# Nanobody designs against a MIP18 family-like domain-containing protein

Target, a MIP18 family-like domain-containing protein: MVKEEDVWNALRDVVDPEIGANLVDLGLIYEVRVDNGKDVYVKMTLTVPGCPLMNVLPAQVEERLKQLDGVGKITVQLTFDPPWSPDRMSEELRKLYGW

Starting nanobody, numbered sequentially rather than by an antibody scheme: EVQLVESGGGVVQPGGSLRLSCAASGFTRTFSNYYWYRQAAGIERELIAYIGVEDPTSYVDSVKGRFTISRDNSENTMYLQMNSLRAEDTGLYYCARKDFYWSEEYRHLRRIIHWGQGTLVTVSS

Folding the sequences together gives this model.
């Protein structure tokens, strides 16, 4: 059975290559849901909307989630509503950037 | 004034090793994202490795297993260890640092890229 905790932990392995920090600490993950103990839904954003390679991070998320034991269907939804801002970052990461 | 200074380039035989250094000075923040780029003659500058603010590393396929990026925050220096060098590794190697800050005025993330002047690596017999 896949649990939401397992998904959140896996997402910490995915790094935004522009910022050099994981998606969870950056606050890029807006929602995680697990249906029927196997089907995973992730709603996420990017720090820069309109990036020409903006499917890179969602694809990396999907690839990482495929490694979860017993995972079924994976849906990764990209949204920019609400827009991302630094107050979504973990306190530790904000301190590293001096924000 | 902020500055990045590369060193350690030179002439080396195929199969040899070099260690490049990138010394940072004048920056108020120690933690940042550091990148190595290289530029062969007639080719656009390409990213080959990076080390992120939380210490993740990444490499392009052509250097994986041969090159290692690292850093020493106490020395404000970033390194590229290059092993098993090949003729196609010849080029000008640039250190870069990308700093990010939030602009409350414009309410978006802004990026500043700092470049070194480059250090030449020549792999030839």
């Amino acid at each position: 059975m896949v649990k939401e905790e397992d998904v959140w932990n896996a997402l910490r392995d995915v790094v935004d290559p522009e910022i050099g920090a994981n998606l969870v600490d950056l606050g890029l993950i807006y929602e995680v849901r697990v249906d029927n103990g196997k089907d995973v839904y992730v709603k996420m954003t990017l720090t820069v909307p309109g990036c020409p390679l903006m499917n890179v991070l969602p694809a990396q998320v999907e690839e990482r989630l495929k490694q979860l034991d017993g995972v079924g269907k994976i849906t990764v939804q990209l949204t920019f509503d609400p827009p991302w801002s630094p107050d979504r970052m973990s306190e530790e990461l904000r301190k590293l950037y001096g924000w | 004034e902020v500055q990045l200074v590369e060193s350690g380039g030179g002439v080396v035989q195929p199969g040899g090793s070099l260690r490049l250094s990138c010394a940072a000075s004048g920056f108020t923040r120690t933690f940042s994202n550091y990148y190595w780029y290289r530029q062969a003659a007639g080719i656009e500058r390409e990213l080959i490795a990076y080390i992120g603010v939380e210490d993740p590393t990444s490499y392009v396929d052509s250097v994986k297993g041969r090159f290692t990026i690292s850093r020493d925050n106490s020395e404000n220096t970033m390194y590229l260890q290059m092993n098993s060098l090949r003729a196609e590794d010849t080029g000008l190697y640039y250190c870069a640092r990308k700093d990010f800050y939030w602009s409350e005025e414009y309410r978006h993330l802004r990026r500043i890229i700092h470049w070194g002047q480059g250090t030449l690596v020549t792999v030839s017999s």

All structures and binding effects here were computed, not measured.

1. The binder's Thr30 went to Ser and Phe31 to Leu in CDR1, and Arg107 to Gly in CDR3. Phe31 had rested on target Leu96, Arg107 had grazed Ser85, and Thr30 had no regular partner. The design was predicted to bind more weakly than the start, and no reliable pose emerged to explain why.

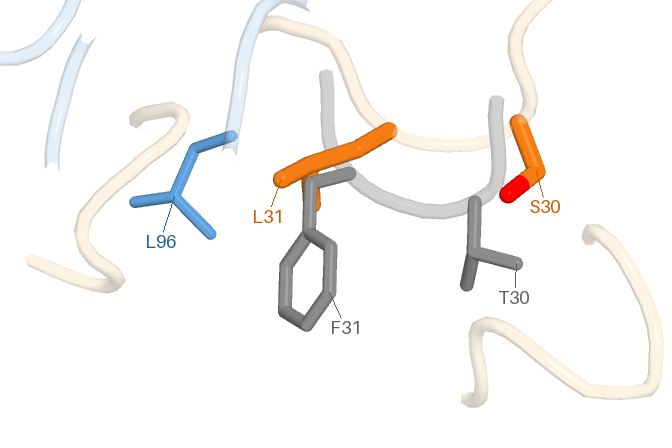
Phe31 to Leu and Thr30 to Ser near target Leu96, with old side chains gray, new ones orange and target residues blue. Each close-up shows one of several predicted models, with close polar atoms joined by dashes; some don't hold up in repeat predictions, and the text doesn't count them.

2. Thr30 to Ser and Phe31 to Leu were next combined with Arg110 to Leu, at a CDR3 position without lasting contact. Predicted to bind far more tightly, this became the best design so far. Leu31 nestled among target Met89, Leu93, Tyr97 and Trp99, and binder Val53 gained a backbone hydrogen bond to Ile19. Leucine may suit that hydrophobic patch, but design 1 shared both CDR1 mutations, so the choice of arginine replacement apparently mattered too.

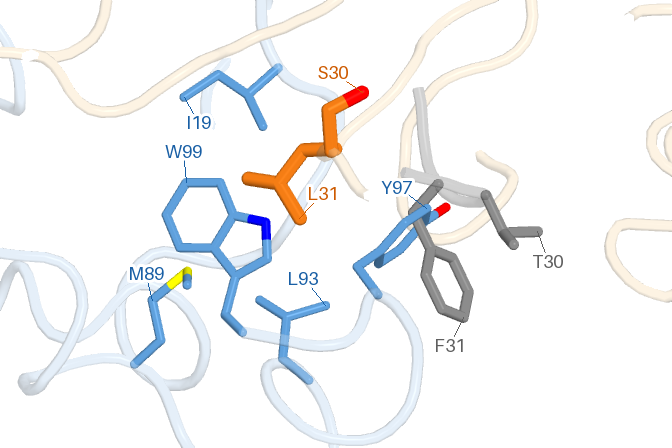
Phe31 to Leu and Thr30 to Ser by target Met89, Leu93, Tyr97 and Trp99, with the old binder overlaid on the new pose.

3. In CDR3, Glu105 went to Ala and Tyr106 to Leu; neither had engaged the target consistently. The pair was predicted to bind more tightly and was kept. Neither new residue found a partner, although binder Trp102 gained a backbone hydrogen bond to target Tyr97 as Val53 and Arg71 lost their bonds to it. The benefit may have come indirectly, through loop shape.

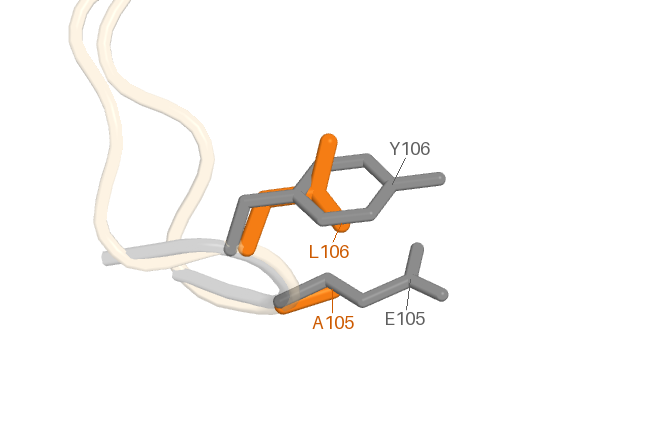
Glu105 to Ala and Tyr106 to Leu, with no target residue near enough to draw.

4. Tyr50 went to Phe in CDR2 and Phe100 to Ile in CDR3. Tyr50 had hydrogen-bonded to the target backbone at Glu18 and Gly20, while Phe100 lay against Glu18 and Ile19. Predicted binding was far weaker, with no dependable pose. Losing the hydroxyl, the aromatic ring or both could have been responsible.

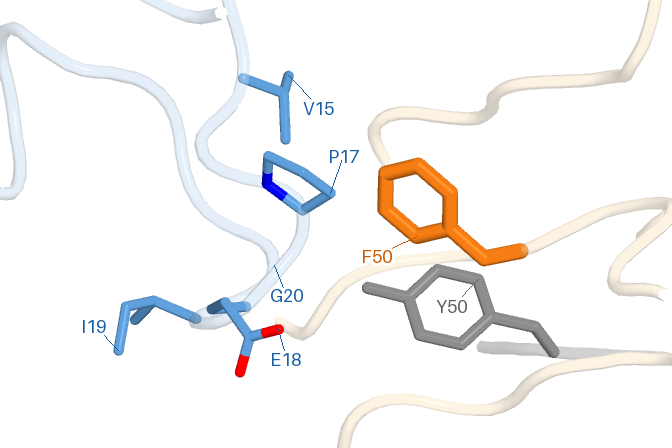
Tyr50 to Phe beside target Pro17, Glu18, Ile19 and Gly20.

5. Asn33 went to Ala in CDR1 and Glu54 to Leu in CDR2. Asn33 had bonded to the backbone of target Glu18; Glu54 had hydrogen-bonded to Gly20 and Asn22 and leaned on Ala21, Asp25 and Leu93. The design was predicted to bind far more weakly. In a shifted pose, Ala33 had no partner and Leu54 lay along target Ile19 to Ala21, suggesting that the polar side chains had helped position the binder.

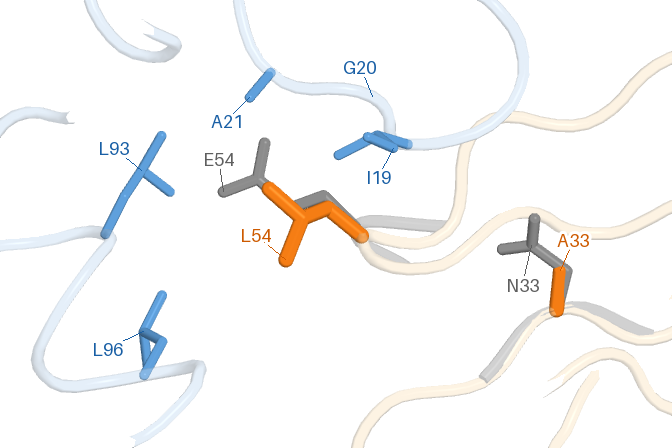
Glu54 to Leu and Asn33 to Ala near target Ile19 to Ala21, with the old binder overlaid on the new pose.

6. Leu31 to Ile, Asn33 to Thr and Glu54 to Leu replaced the same polar pair plus the leucine touching target Met89, Leu96 and Tyr97. Much weaker binding was predicted. Ile31 retained only Leu96, Thr33 bonded to the Ile19 backbone, and Leu54 lacked the bonds to Gly20 and Asn22. Any of these changes could have contributed.

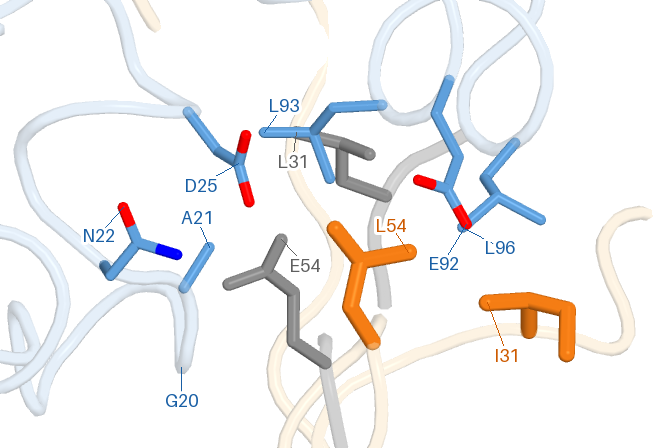
Glu54 to Leu and Leu31 to Ile near target Asn22, Asp25, Leu93 and Leu96.

7. In CDR1, Arg29 went to Tyr and Asn33 to Gly. Arg29 had only skimmed target Lys95 to Gly98, while Asn33 held the Glu18 backbone. This design was predicted to bind more weakly. Tyr29 settled on Tyr97 and Gly98, but Gly33 made no lasting contact, and emptying that position may have outweighed any gain.

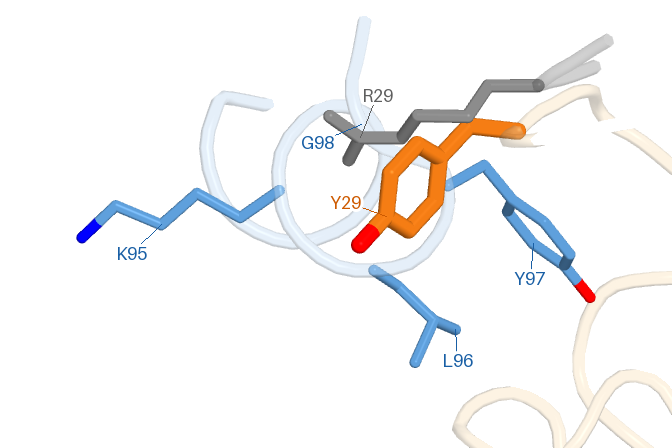
Arg29 to Tyr beside target Lys95 to Gly98.

8. Glu54 to Val alone replaced the binder side chain bonded to target Asn22. Modelled binding weakened sharply. Val54 kept just the backbone bond to Gly20, and binder Val53 lost contact with Ala21. Valine cannot form side-chain hydrogen bonds and was probably a poor shape for the site.

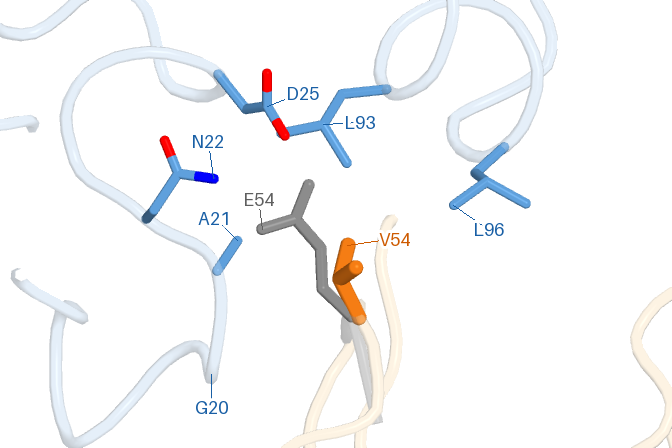
Glu54 to Val near target Gly20, Asn22, Asp25 and Leu93.

9. Asn33 to Val replaced the CDR1 residue bonded to the backbone of target Glu18. The design was predicted to bind more tightly and became the best so far. Val33 sat against target Ile19, suggesting that a small hydrophobic contact was worth more here than a hydrogen bond for which water competes.

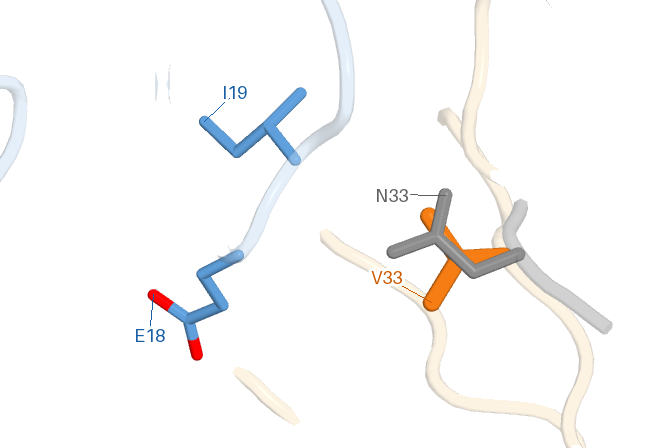
Asn33 to Val beside target Glu18 and Ile19.

10. Glu54, the partner of target Asn22, went to Gly, and CDR3 His108, which had brushed Thr47, Val48 and Pro49, went to Tyr. The prediction was for weaker binding. Tyr108 met Val48, but Gly54 kept only its backbone bond to Gly20, and binder Val53 lost its own. The missing glutamate was the likelier cause.

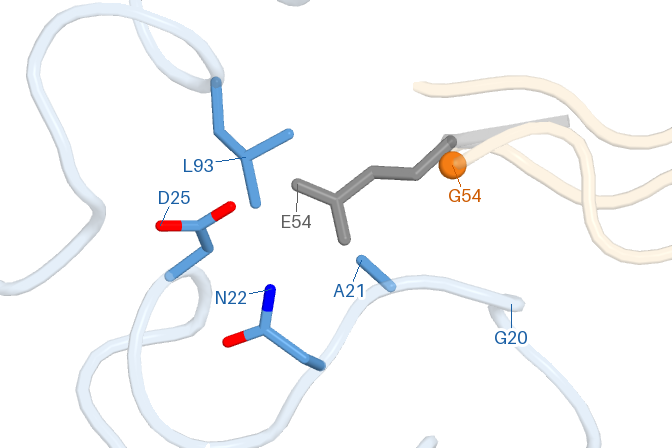
Glu54 to Gly near target Gly20, Asn22 and Leu93.

11. Arg29 went to Lys, with Gly52 to Phe and Asp55 to Tyr in CDR2. Arg29 had lain on target Tyr97 and bonded to the Gly98 backbone; the other two had lightly touched Gly20. The design was predicted to bind far more weakly and could not be placed reliably. Bulky rings may have crowded CDR2's approach to the target.

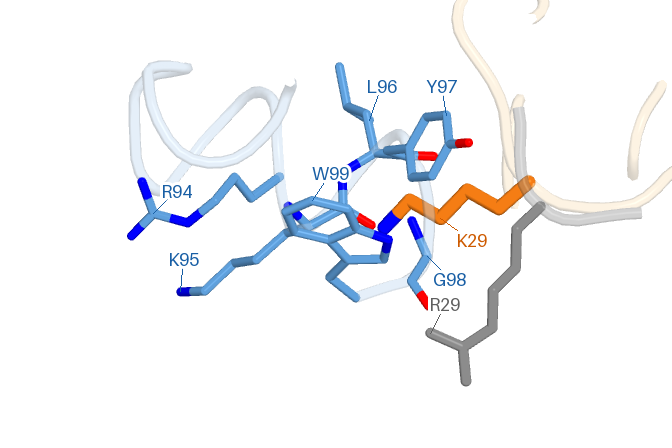
Arg29 to Lys near target Tyr97 and Gly98, with the variant overlaid on the earlier pose.

12. Ser30 went to Thr, Leu31 to Ile and His108 to Arg. Ser30 had shared a backbone bond with target Tyr97, Leu31 had touched Leu96 and Tyr97, and His108 had been peripheral. Computed binding was far weaker. Thr30 and Ile31 both lost Tyr97, while Arg108 merely grazed Val48 and Pro49. Branching next to the backbone may have distorted CDR1.

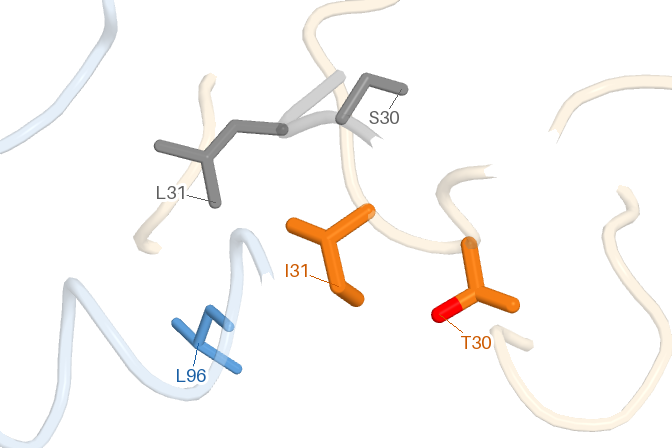
Leu31 to Ile and Ser30 to Thr near target Leu96, with the old binder overlaid on the new pose.

13. His108 to Tyr was tried alone, at the fringe of target Thr47 to Pro49. Predicted binding was essentially unchanged, and histidine stayed. Tyr108's contact with Val48 apparently added little, which pointed to Gly54 as the liability in design 10.

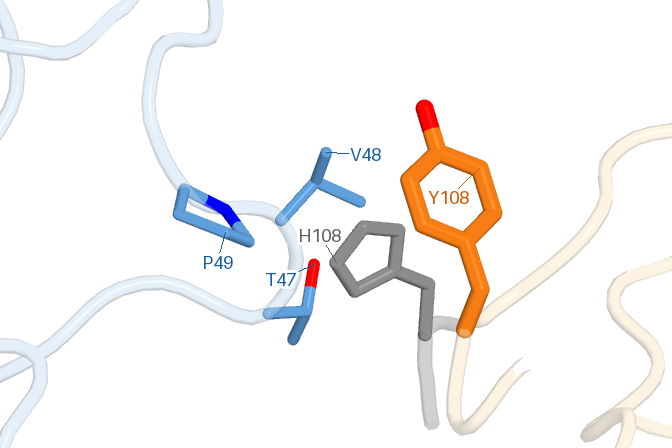
His108 to Tyr beside target Thr47, Val48 and Pro49.

14. Glu54 to Leu, by itself, removed an acid bonded to target Asn22 but close to the like-charged Asp25. It was predicted to bind more weakly. Leu54 preserved the Gly20 bond and the contacts with Ala21, Asp25 and Leu93, but lost Asn22. Those hydrogen bonds seemed to outweigh the repulsion.

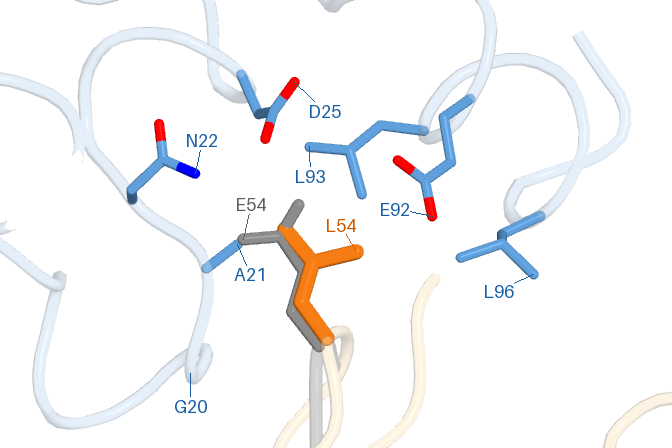
Glu54 to Leu near target Ala21, Asn22, Asp25 and Leu93.

15. Ser30 went to Thr, Val33 to Asn and Arg107 to Gly. The first two had contacted target Tyr97 and Ile19 respectively; Arg107 had no stable partner. Far weaker binding was predicted, without a trustworthy pose. Losing valine probably contributed, given design 9, but the effects could not be separated.

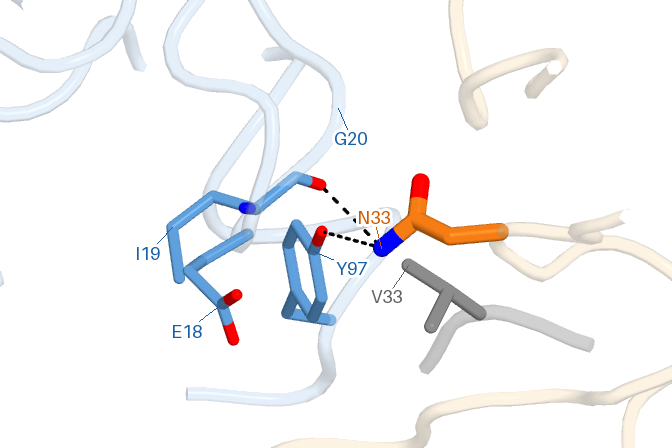
Val33 to Asn near target Glu18, Ile19, Gly20 and Tyr97.

16. Val53 went to Leu and Phe100 to Asn. Val53 had paired its backbone with target Ile19 and Gly20, and Phe100 had covered Glu18 and Ile19. The design was predicted to bind much more weakly. The pose moved, Leu53 reached Tyr97, Asn100 met Glu18 and Trp99, and binder Leu31 left Leu96 and Tyr97. Uncovering Ile19 may have unseated the binder.

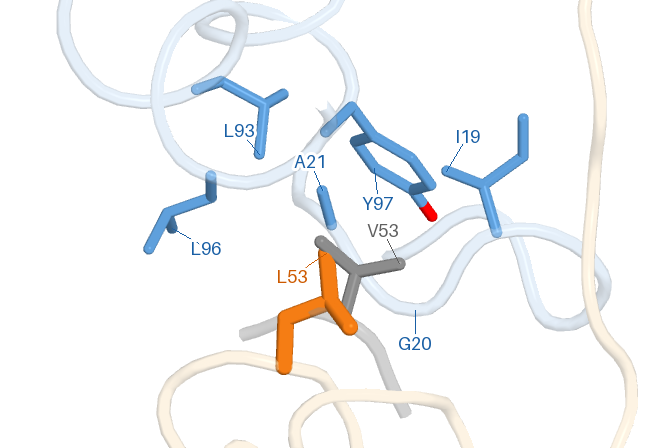
Val53 to Leu near target Ile19, Gly20 and Tyr97.

17. Trp102 to Ile changed the CDR3 residue that spanned target Trp84, Ser85 and Pro86 and bonded through its backbone to Tyr97. Predicted binding weakened greatly, leaving no credible pose. Isoleucine, though hydrophobic, probably could not replace the broad, flat indole.

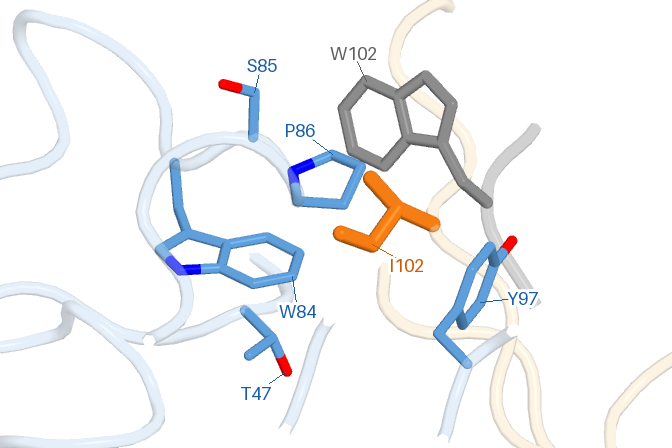
Trp102 to Ile by target Trp84 to Pro86, with the variant overlaid on the earlier pose.

18. Leu31 went to Ile, Glu54 to Ala and CDR2 Pro56 to Thr. Their target partners had included Tyr97, Asn22 and Gly20 respectively. This design was predicted to bind far more weakly, and its placement was uncertain. Lost hydrogen bonds, altered CDR1 packing and a looser CDR2 were all plausible causes.

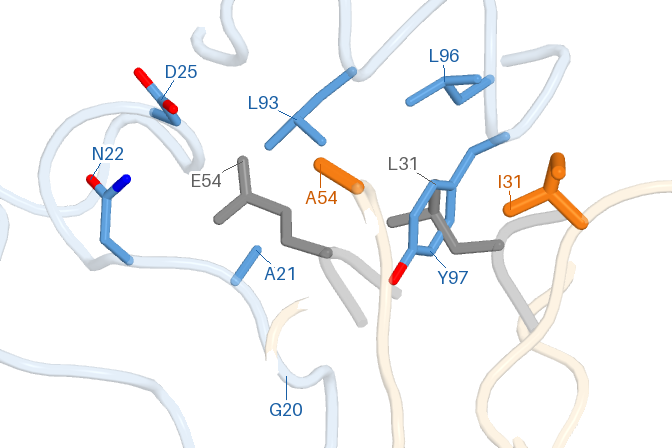
Glu54 to Ala and Leu31 to Ile near target Asn22, Leu96 and Tyr97.

Design 9 was best overall, with a confidently modelled interface, and was predicted to bind far more tightly than the start. It carried Thr30 to Ser, Phe31 to Leu, Asn33 to Val, Glu105 to Ala, Tyr106 to Leu and Arg110 to Leu.

Final nanobody: EVQLVESGGGVVQPGGSLRLSCAASGFTRSLSVYYWYRQAAGIERELIAYIGVEDPTSYVDSVKGRFTISRDNSENTMYLQMNSLRAEDTGLYYCARKDFYWSEALRHLLRIIHWGQGTLVTVSS

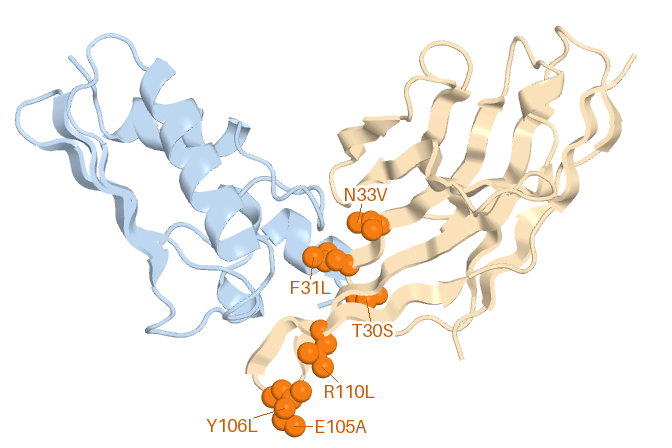
The final complex, with the target pale blue, the binder pale orange and the mutated side chains as orange spheres.

The predictions favored a binder that gripped the target's Pro17 to Asn22 loop with both hydrophobic and polar groups. Single mutations supported a small hydrophobic valine at binder position 33 against Ile19, glutamate at 54 for hydrogen bonds to Asn22, and a broad aromatic at 102 across Trp84 to Pro86. Combined mutations gave less direct support to binder Ser30 and Leu31 beside target Tyr97, Tyr50 along the loop backbone, and Val53 and Phe100 over Ile19. Binder Lys98 and Arg111 formed salt bridges with target Glu18 but were never varied. The predictions argued against nonpolar replacements for Glu54 and against shrinking Trp102; more tentatively, they disfavored isoleucine at 31, glycine at 107 and bulky rings at 52 and 55.